User: What is the target, and where does the binder sit?

Advisor: It is a RelE/ParE family toxin from a type II toxin-antitoxin system of an unclassified Rhizobium. The site spans an exposed strand near its N terminus and the neighboring helices.

User: Here is the target: MKRIVLSADAAGYIEREKAYLMKANPRAAATTLRRLQAAFRMLAAHPNAGSPVLPLTGRRRFVEAPYVIDYRVEADAILISAIRHGRQQGTVLDFDEDDDFEVPGDS

And the starting 73-residue minibinder: SNILLAEPEGGNAVILFADAHTADEIRELIERVREVKREGRRVPNVYIDYTDEDLEDPEFRAALAELNRLVAQ

Modelled complex:
């Protein structure tokens, strides 16, 4: 399996996202940890599991909903360049109060 | 028990991700952190998935406190 290498941006994102979720919902923080760990393990074993972003650039993207992972493949490593929340919409975040918990039609 | 290692760029460092629910599983993490440190690398963070129920076990709390001290060094 290839090694997982994190850019400063990716490492910082994980730290901030976990800290945010620990305040809002500790169970969600644990789920995020497991999802990211599973995604990194998948990429380490299957470097081509994601999709190319631009041909010939070597940039790839793997989705572990709701997260999007941008990465590149090298001989002995997976370089994680960025992690972000997929398809974030500013107005959705303004109305993203408890819609995963209580209001299914208002997701 | 399931431990993943990740390496931040620009540092001689390793971050660990783990799902650990017993004192023995935390001790496994402690040993892994010690191995990384013996290799001359830093461990700036360990991300552990555990529950409030796990914290009811005094051995788990003691092991977690030891791990936190080791990572803080």
């Amino acid at each position: 399996m290839k090694r997982i290498v994190l850019s400063a941006d990716a490492a910082g994102y994980i730290e901030r996202e976990k800290a945010y979720l620990m305040k809002a919902n500790p169970r969600a923080a644990a789920t995020t940890l497991r999802r990211l760990q599973a995604a990194f393990r998948m990429l380490a074993a299957h470097p081509n599991a994601g999709s190319p972003v631009l041909p010939l650039t070597g940039r790839r993207r793997f989705v572990e909903a709701p997260y999007v992972i941008d990465y590149r493949v090298e001989a002995d490593a997976i370089l994680i360049s960025a992690i972000r929340h997929g398809r974030q919409q500013g107005t959705v975040l303004d109305f993203d109060e408890d819609d995963d918990f209580e209001v299914p039609g208002d997701s | 028990s399931n431990i993943l290692l990740a390496e931040p760029e620009g540092g001689n460092a390793v971050i660990l991700f783990a799902d650990a629910h017993t004192a023995d599983e935390i001790r496994e993490l402690i040993e892994r952190v010690r191995e990384v440190k013996r290799e001359g690398r830093r461990v700036p963070n360990v991300y552990i998935d555990y529950t409030d129920e796990d914290l009811e076990d005094p051995e788990f709390r003691a092991a977690l406190a030891e791990l936190n001290r080791l990572v803080a060094q």

How certain are your answers?

Advisor: The structures and binding effects are all computed, and only experiments could confirm them.

User: Binder Asn45 only grazes target Glu15. Is Asn45→Arg expected to keep, gain or lose binding?

Advisor: Likely to gain binding. Arginine lies against Glu15 and forms a salt bridge, probably helped by its length and positive charge. This design becomes the incumbent, the best so far, on which further changes are made.

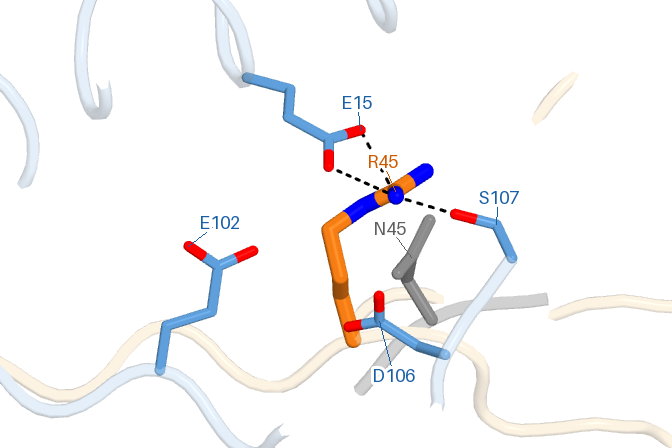
Asn45→Arg beside target Glu15, with the old side chain gray, the new one orange and target residues blue. Here and below, any dashes link polar atoms that lie close in one sampled model; the text follows the consensus of the predictions, so the two can differ.

User: Binder Pro8 brushes target Leu6. Up, down or flat for Pro8→Asp?

Advisor: Down, by prediction. The binder shifts, Asp8 makes little contact, and binder Glu9 loses its backbone hydrogen bond to target Leu6. Proline may hold the strand in a shape suited to pairing.

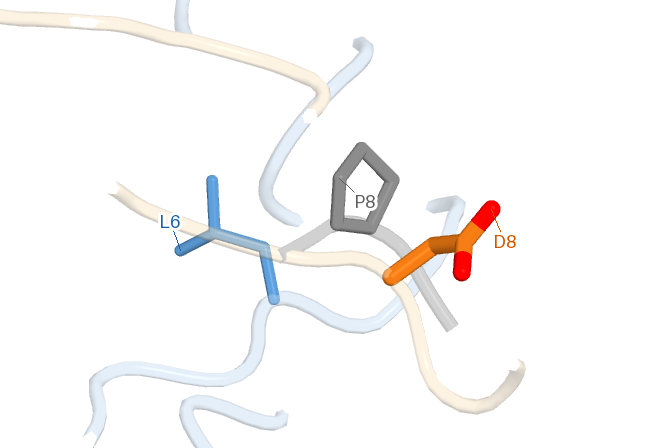
Pro8→Asp near target Leu6.

User: Binder Ala6 rests against target Ile4 and Leu6. Is binding preserved, improved or reduced with Ala6→Met plus Pro8→Asp?

Advisor: Greatly reduced, in the model. Met6 also reaches target Phe40, but binder Asn2 and Leu4 lose target Gln37. The drop exceeds that for Asp8 alone, suggesting that the added bulk disturbs neighboring contacts.

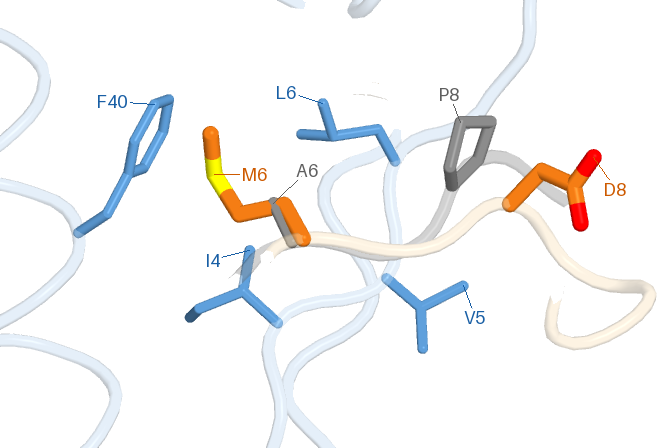
Ala6→Met and Pro8→Asp with target Ile4, Val5, Leu6 and Phe40.

User: Binder Leu4 contacts target Gln37 and Phe40, while binder Tyr47 meets target Ile14, Lys18 and Leu33. What's the verdict on Leu4→Ile with Tyr47→Leu?

Advisor: Unfavorable: much weaker predicted binding, with no reliable placement of the binder. Both replacements are hydrophobic, so shape probably matters, though neither can be blamed individually.

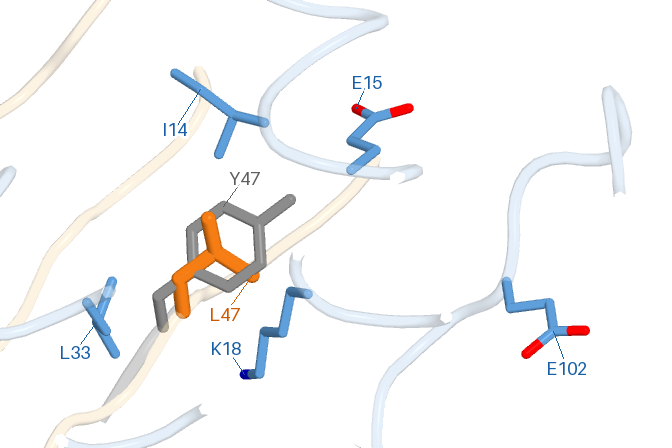
Tyr47→Leu among target Ile14, Lys18 and Leu33.

User: Should Tyr47→Phe alone, at that same patch, be avoided?

Advisor: Yes, predicted binding drops sharply, and the docking becomes uncertain. Only the hydroxyl is removed. It may suit the patch's charged rim, but the contacts identify no hydrogen bond that explains the loss.

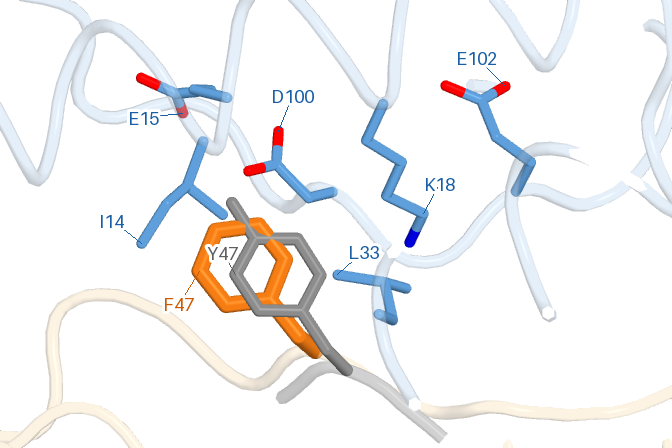
Tyr47→Phe with target Ile14, Glu15, Lys18 and Leu33.

User: Would Ala6→Met with Tyr47→Phe, altering both the strand contact and that helical patch, keep, gain or lose binding?

Advisor: Likely to lose a great deal. In a shifted arrangement, Met6 adds target Phe40 and Phe47 adds target Glu15. These extra contacts don't explain the decline, and they show that touching more residues need not mean fitting better.

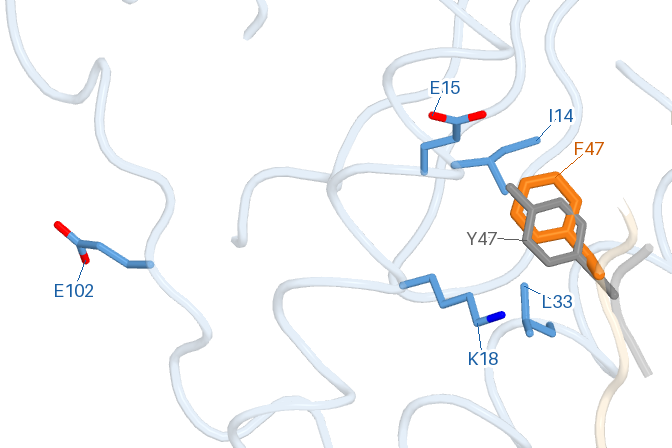
Tyr47→Phe in the paired design, near target Ile14, Glu15, Lys18 and Leu33.

User: Binder Leu4 lies on target Gln37 and Phe40, whereas binder Leu64 has no consistent target contact. Up, down or flat for Leu4→Asp with Leu64→Phe?

Advisor: Far down, as computed, with no dependable bound structure. A carboxylate against Phe40 is plausibly costly, although the larger Phe64 might also disturb the binder's fold.

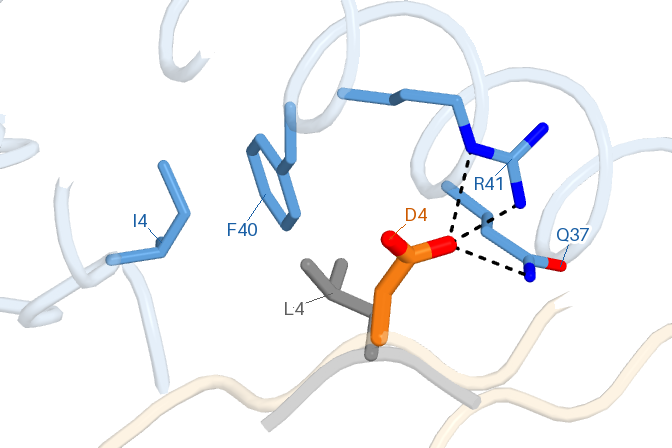
Leu4→Asp near target Ile4, Gln37, Phe40 and Arg41.

User: Back at the contact with target Ile4 and Leu6, is binding preserved, improved or reduced by Ala6→Met alone?

Advisor: Greatly reduced, according to the prediction, and the binder finds no clear position. Every design carrying Met6 fares badly, which suggests little room beside the paired strands.

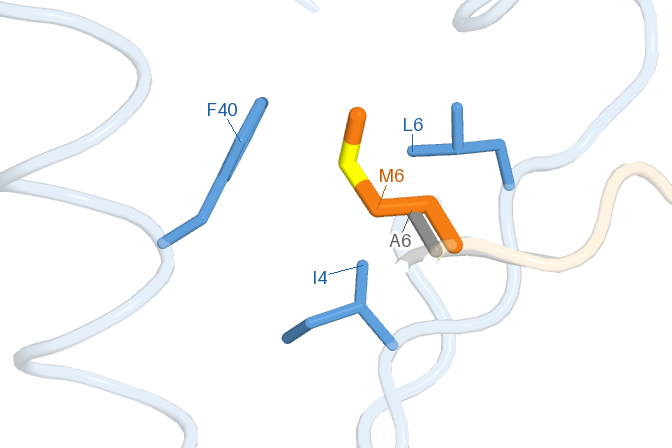
Ala6→Met with target Ile4, Leu6 and Phe40.

User: Binder Glu9 makes a backbone hydrogen bond with target Leu6 and touches Ser7 and Leu79; binder Asn68 has no stable target contact. What's the verdict on Glu9→Pro with Asn68→Lys?

Advisor: Unfavorable: far weaker expected binding, and no trustworthy complex. Proline lacks an amide hydrogen and restricts the backbone, so it could break the pairing, but Lys68 may contribute too.

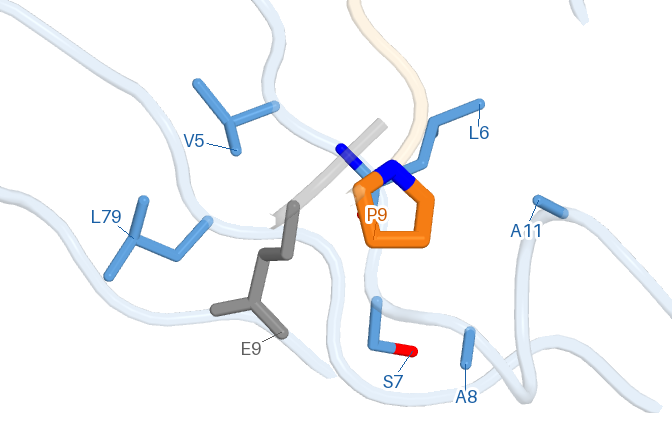
Glu9→Pro near target Val5, Leu6, Ser7 and Leu79.

User: Binder Ile3 skims target Arg41, and binder Ala6 nestles against target Ile4 and Leu6. Should Ile3→Val with Ala6→Ser be avoided?

Advisor: Yes, modelled binding falls steeply, leaving the placement unresolved. Burying serine's hydroxyl among hydrophobic side chains may be costly, though its effect isn't separated from valine's.

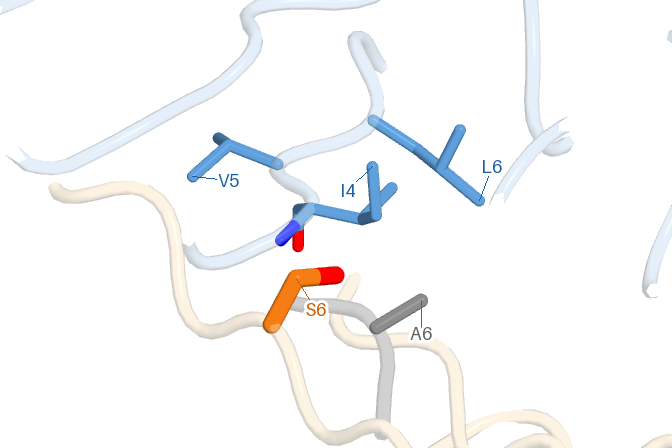
Ala6→Ser beside target Ile4, Val5 and Leu6.

User: Binder Tyr50 sits in a loop without lasting target contact. Is Tyr50→Lys expected to keep, gain or lose binding?

Advisor: Likely to lose it heavily. Lys50 makes no lasting contact either, and binder Arg45 loses its packing against target Glu15. That hardly explains so large a drop; perhaps tyrosine supports the binder's own structure.

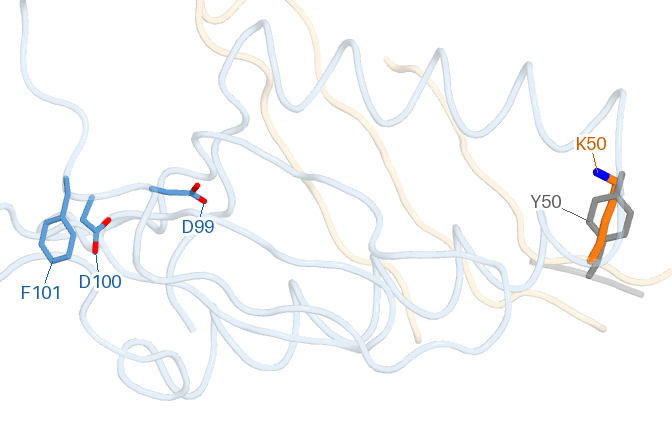
Tyr50→Lys with target Asp99, Asp100 and Phe101.

User: Up, down or flat for Ile3→Thr, at the light contact with target Arg41, together with Tyr50→Phe in that loop?

Advisor: Down, in the prediction. Thr3 still skims Arg41, Phe50 has no firm target partner, and the binder shifts. Keeping the ring may be gentler than introducing lysine, but the contacts leave the cause unclear.

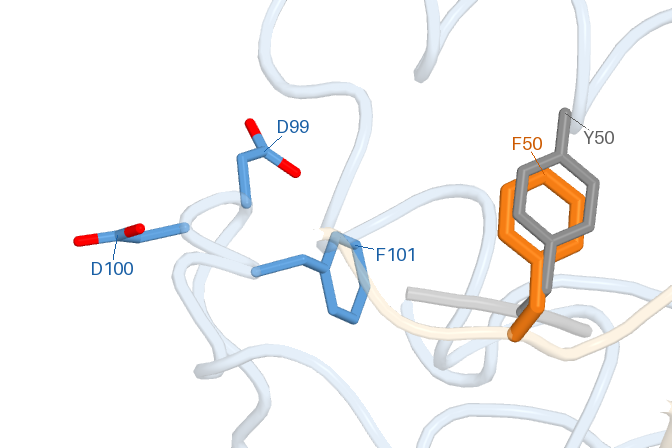
Tyr50→Phe with target Asp99, Asp100 and Phe101.

User: Returning to binder Glu9, beside target Leu6, Ser7 and Leu79, is binding preserved, improved or reduced following Glu9→Leu?

Advisor: Preserved, as modelled. Leucine keeps those contacts, including the backbone hydrogen bond, and adds target Val5. The backbone seems to matter more here than the charge. With no clear gain, the incumbent stays.

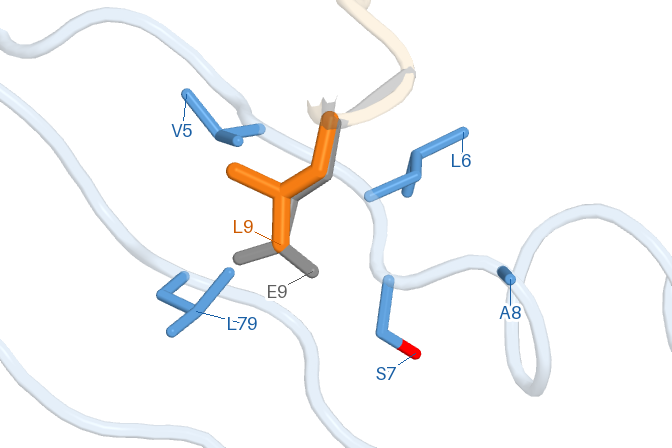
Glu9→Leu near target Val5, Leu6, Ser7 and Leu79.

User: Binder Arg45 forms a salt bridge with target Glu15, while binder Asn68 lacks a regular target partner. What's the verdict on Arg45→Tyr with Asn68→Phe?

Advisor: Unfavorable: much weaker computed binding, with no convincing docked arrangement. Tyrosine cannot supply the charge pairing, but Phe68 could share responsibility.

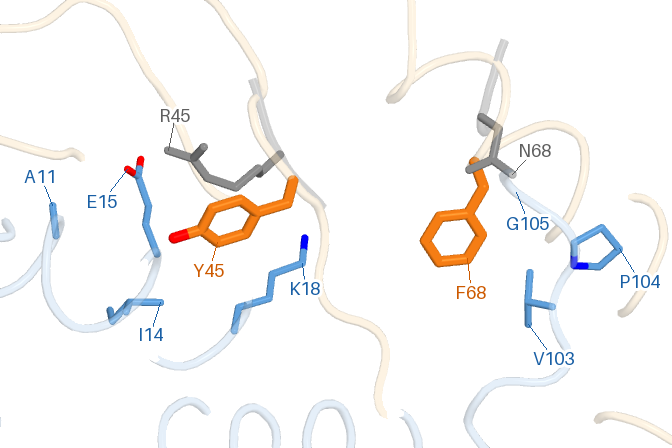
Arg45→Tyr and Asn68→Phe, with target Ala11, Ile14, Glu15 and Lys18.

User: Binder Phe17 sits against target Ile14, Gln37 and Phe40, with a backbone hydrogen bond to Gln37. Should Phe17→Leu be avoided?

Advisor: Yes, expected binding plunges, and no clear binding mode emerges. Leucine probably cannot fill the space between the target's helices as the broad aromatic ring does.

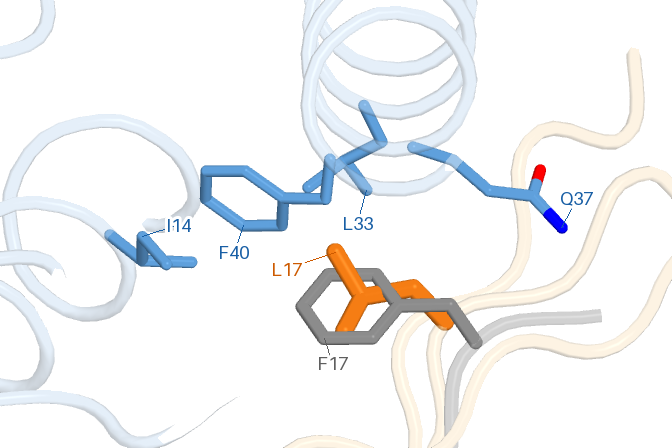
Phe17→Leu among target Ile14, Leu33, Gln37 and Phe40.

User: Binder Ile48 has no persistent target contact, while binder Asp49 leans on target Arg34 and forms a salt bridge. Would Ile48→Leu with Asp49→Ser keep, gain or lose binding?

Advisor: Likely to gain a great deal, making this the incumbent. Leu48 grazes target Leu33, Ser49 settles against target Ala30, and binder Asp19 now meets Arg34. Binder Arg45 loses its contacts with target Glu15. A smaller, neutral residue may let the sheet sit better against the helix, but neither change can take sole credit.

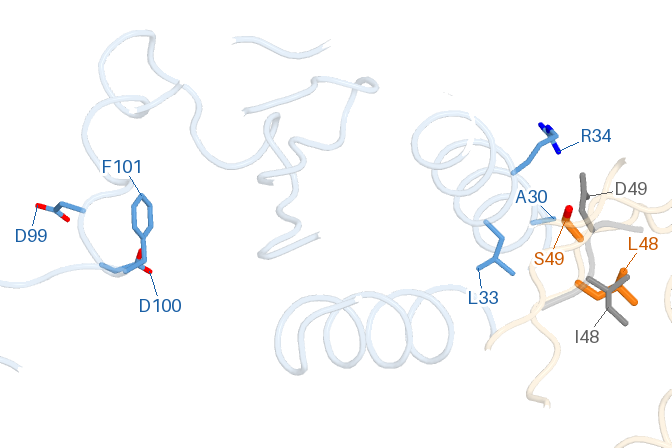
Ile48→Leu and Asp49→Ser with target Ala30, Leu33 and Arg34.

User: Which design is best overall?

Advisor: The one carrying Asn45→Arg, Ile48→Leu and Asp49→Ser, predicted to bind far better than the start and with a confidently modelled interface: SNILLAEPEGGNAVILFADAHTADEIRELIERVREVKREGRRVPRVYLSYTDEDLEDPEFRAALAELNRLVAQ

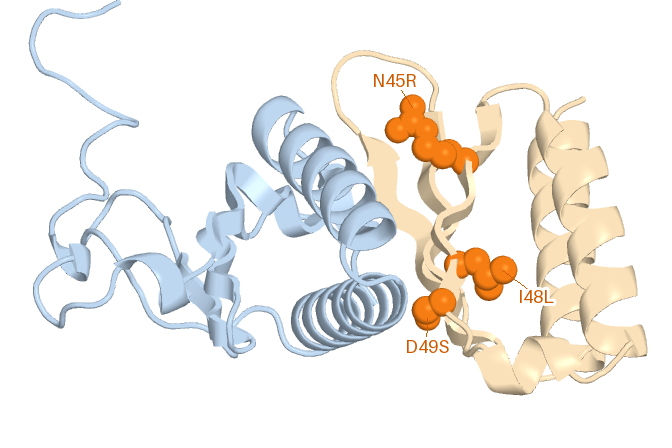
The whole complex, with the target pale blue, the binder pale orange and the changed side chains as orange spheres.

User: What does this target want from a binder?

Advisor: The predictions favor backbone pairing of binder Glu7 with target Ile4 and Leu6, and of position 9 with Leu6. Position 9 accepts glutamate or leucine, while small Ala6 and rigid Pro8 are best kept. Against the target's helices, they favor hydrophobic Leu4, aromatic Phe17 and Tyr47 with its hydroxyl, plus Leu48 and Ser49 together.

At the rim, binder Glu7 and Asp52 pair with target Arg3 and Arg27, respectively. Arg45 helps when introduced, yet the best design lacks its salt bridge, so individual charge pairs appear negotiable.

The predictions discourage bulk at binder position 6, aspartate at 8, trimming Phe17 or Tyr47, and replacing Tyr50 despite its lack of steady target contact. Aspartate at 4, serine at 6 and proline at 9 also look risky, though that evidence comes only from paired changes.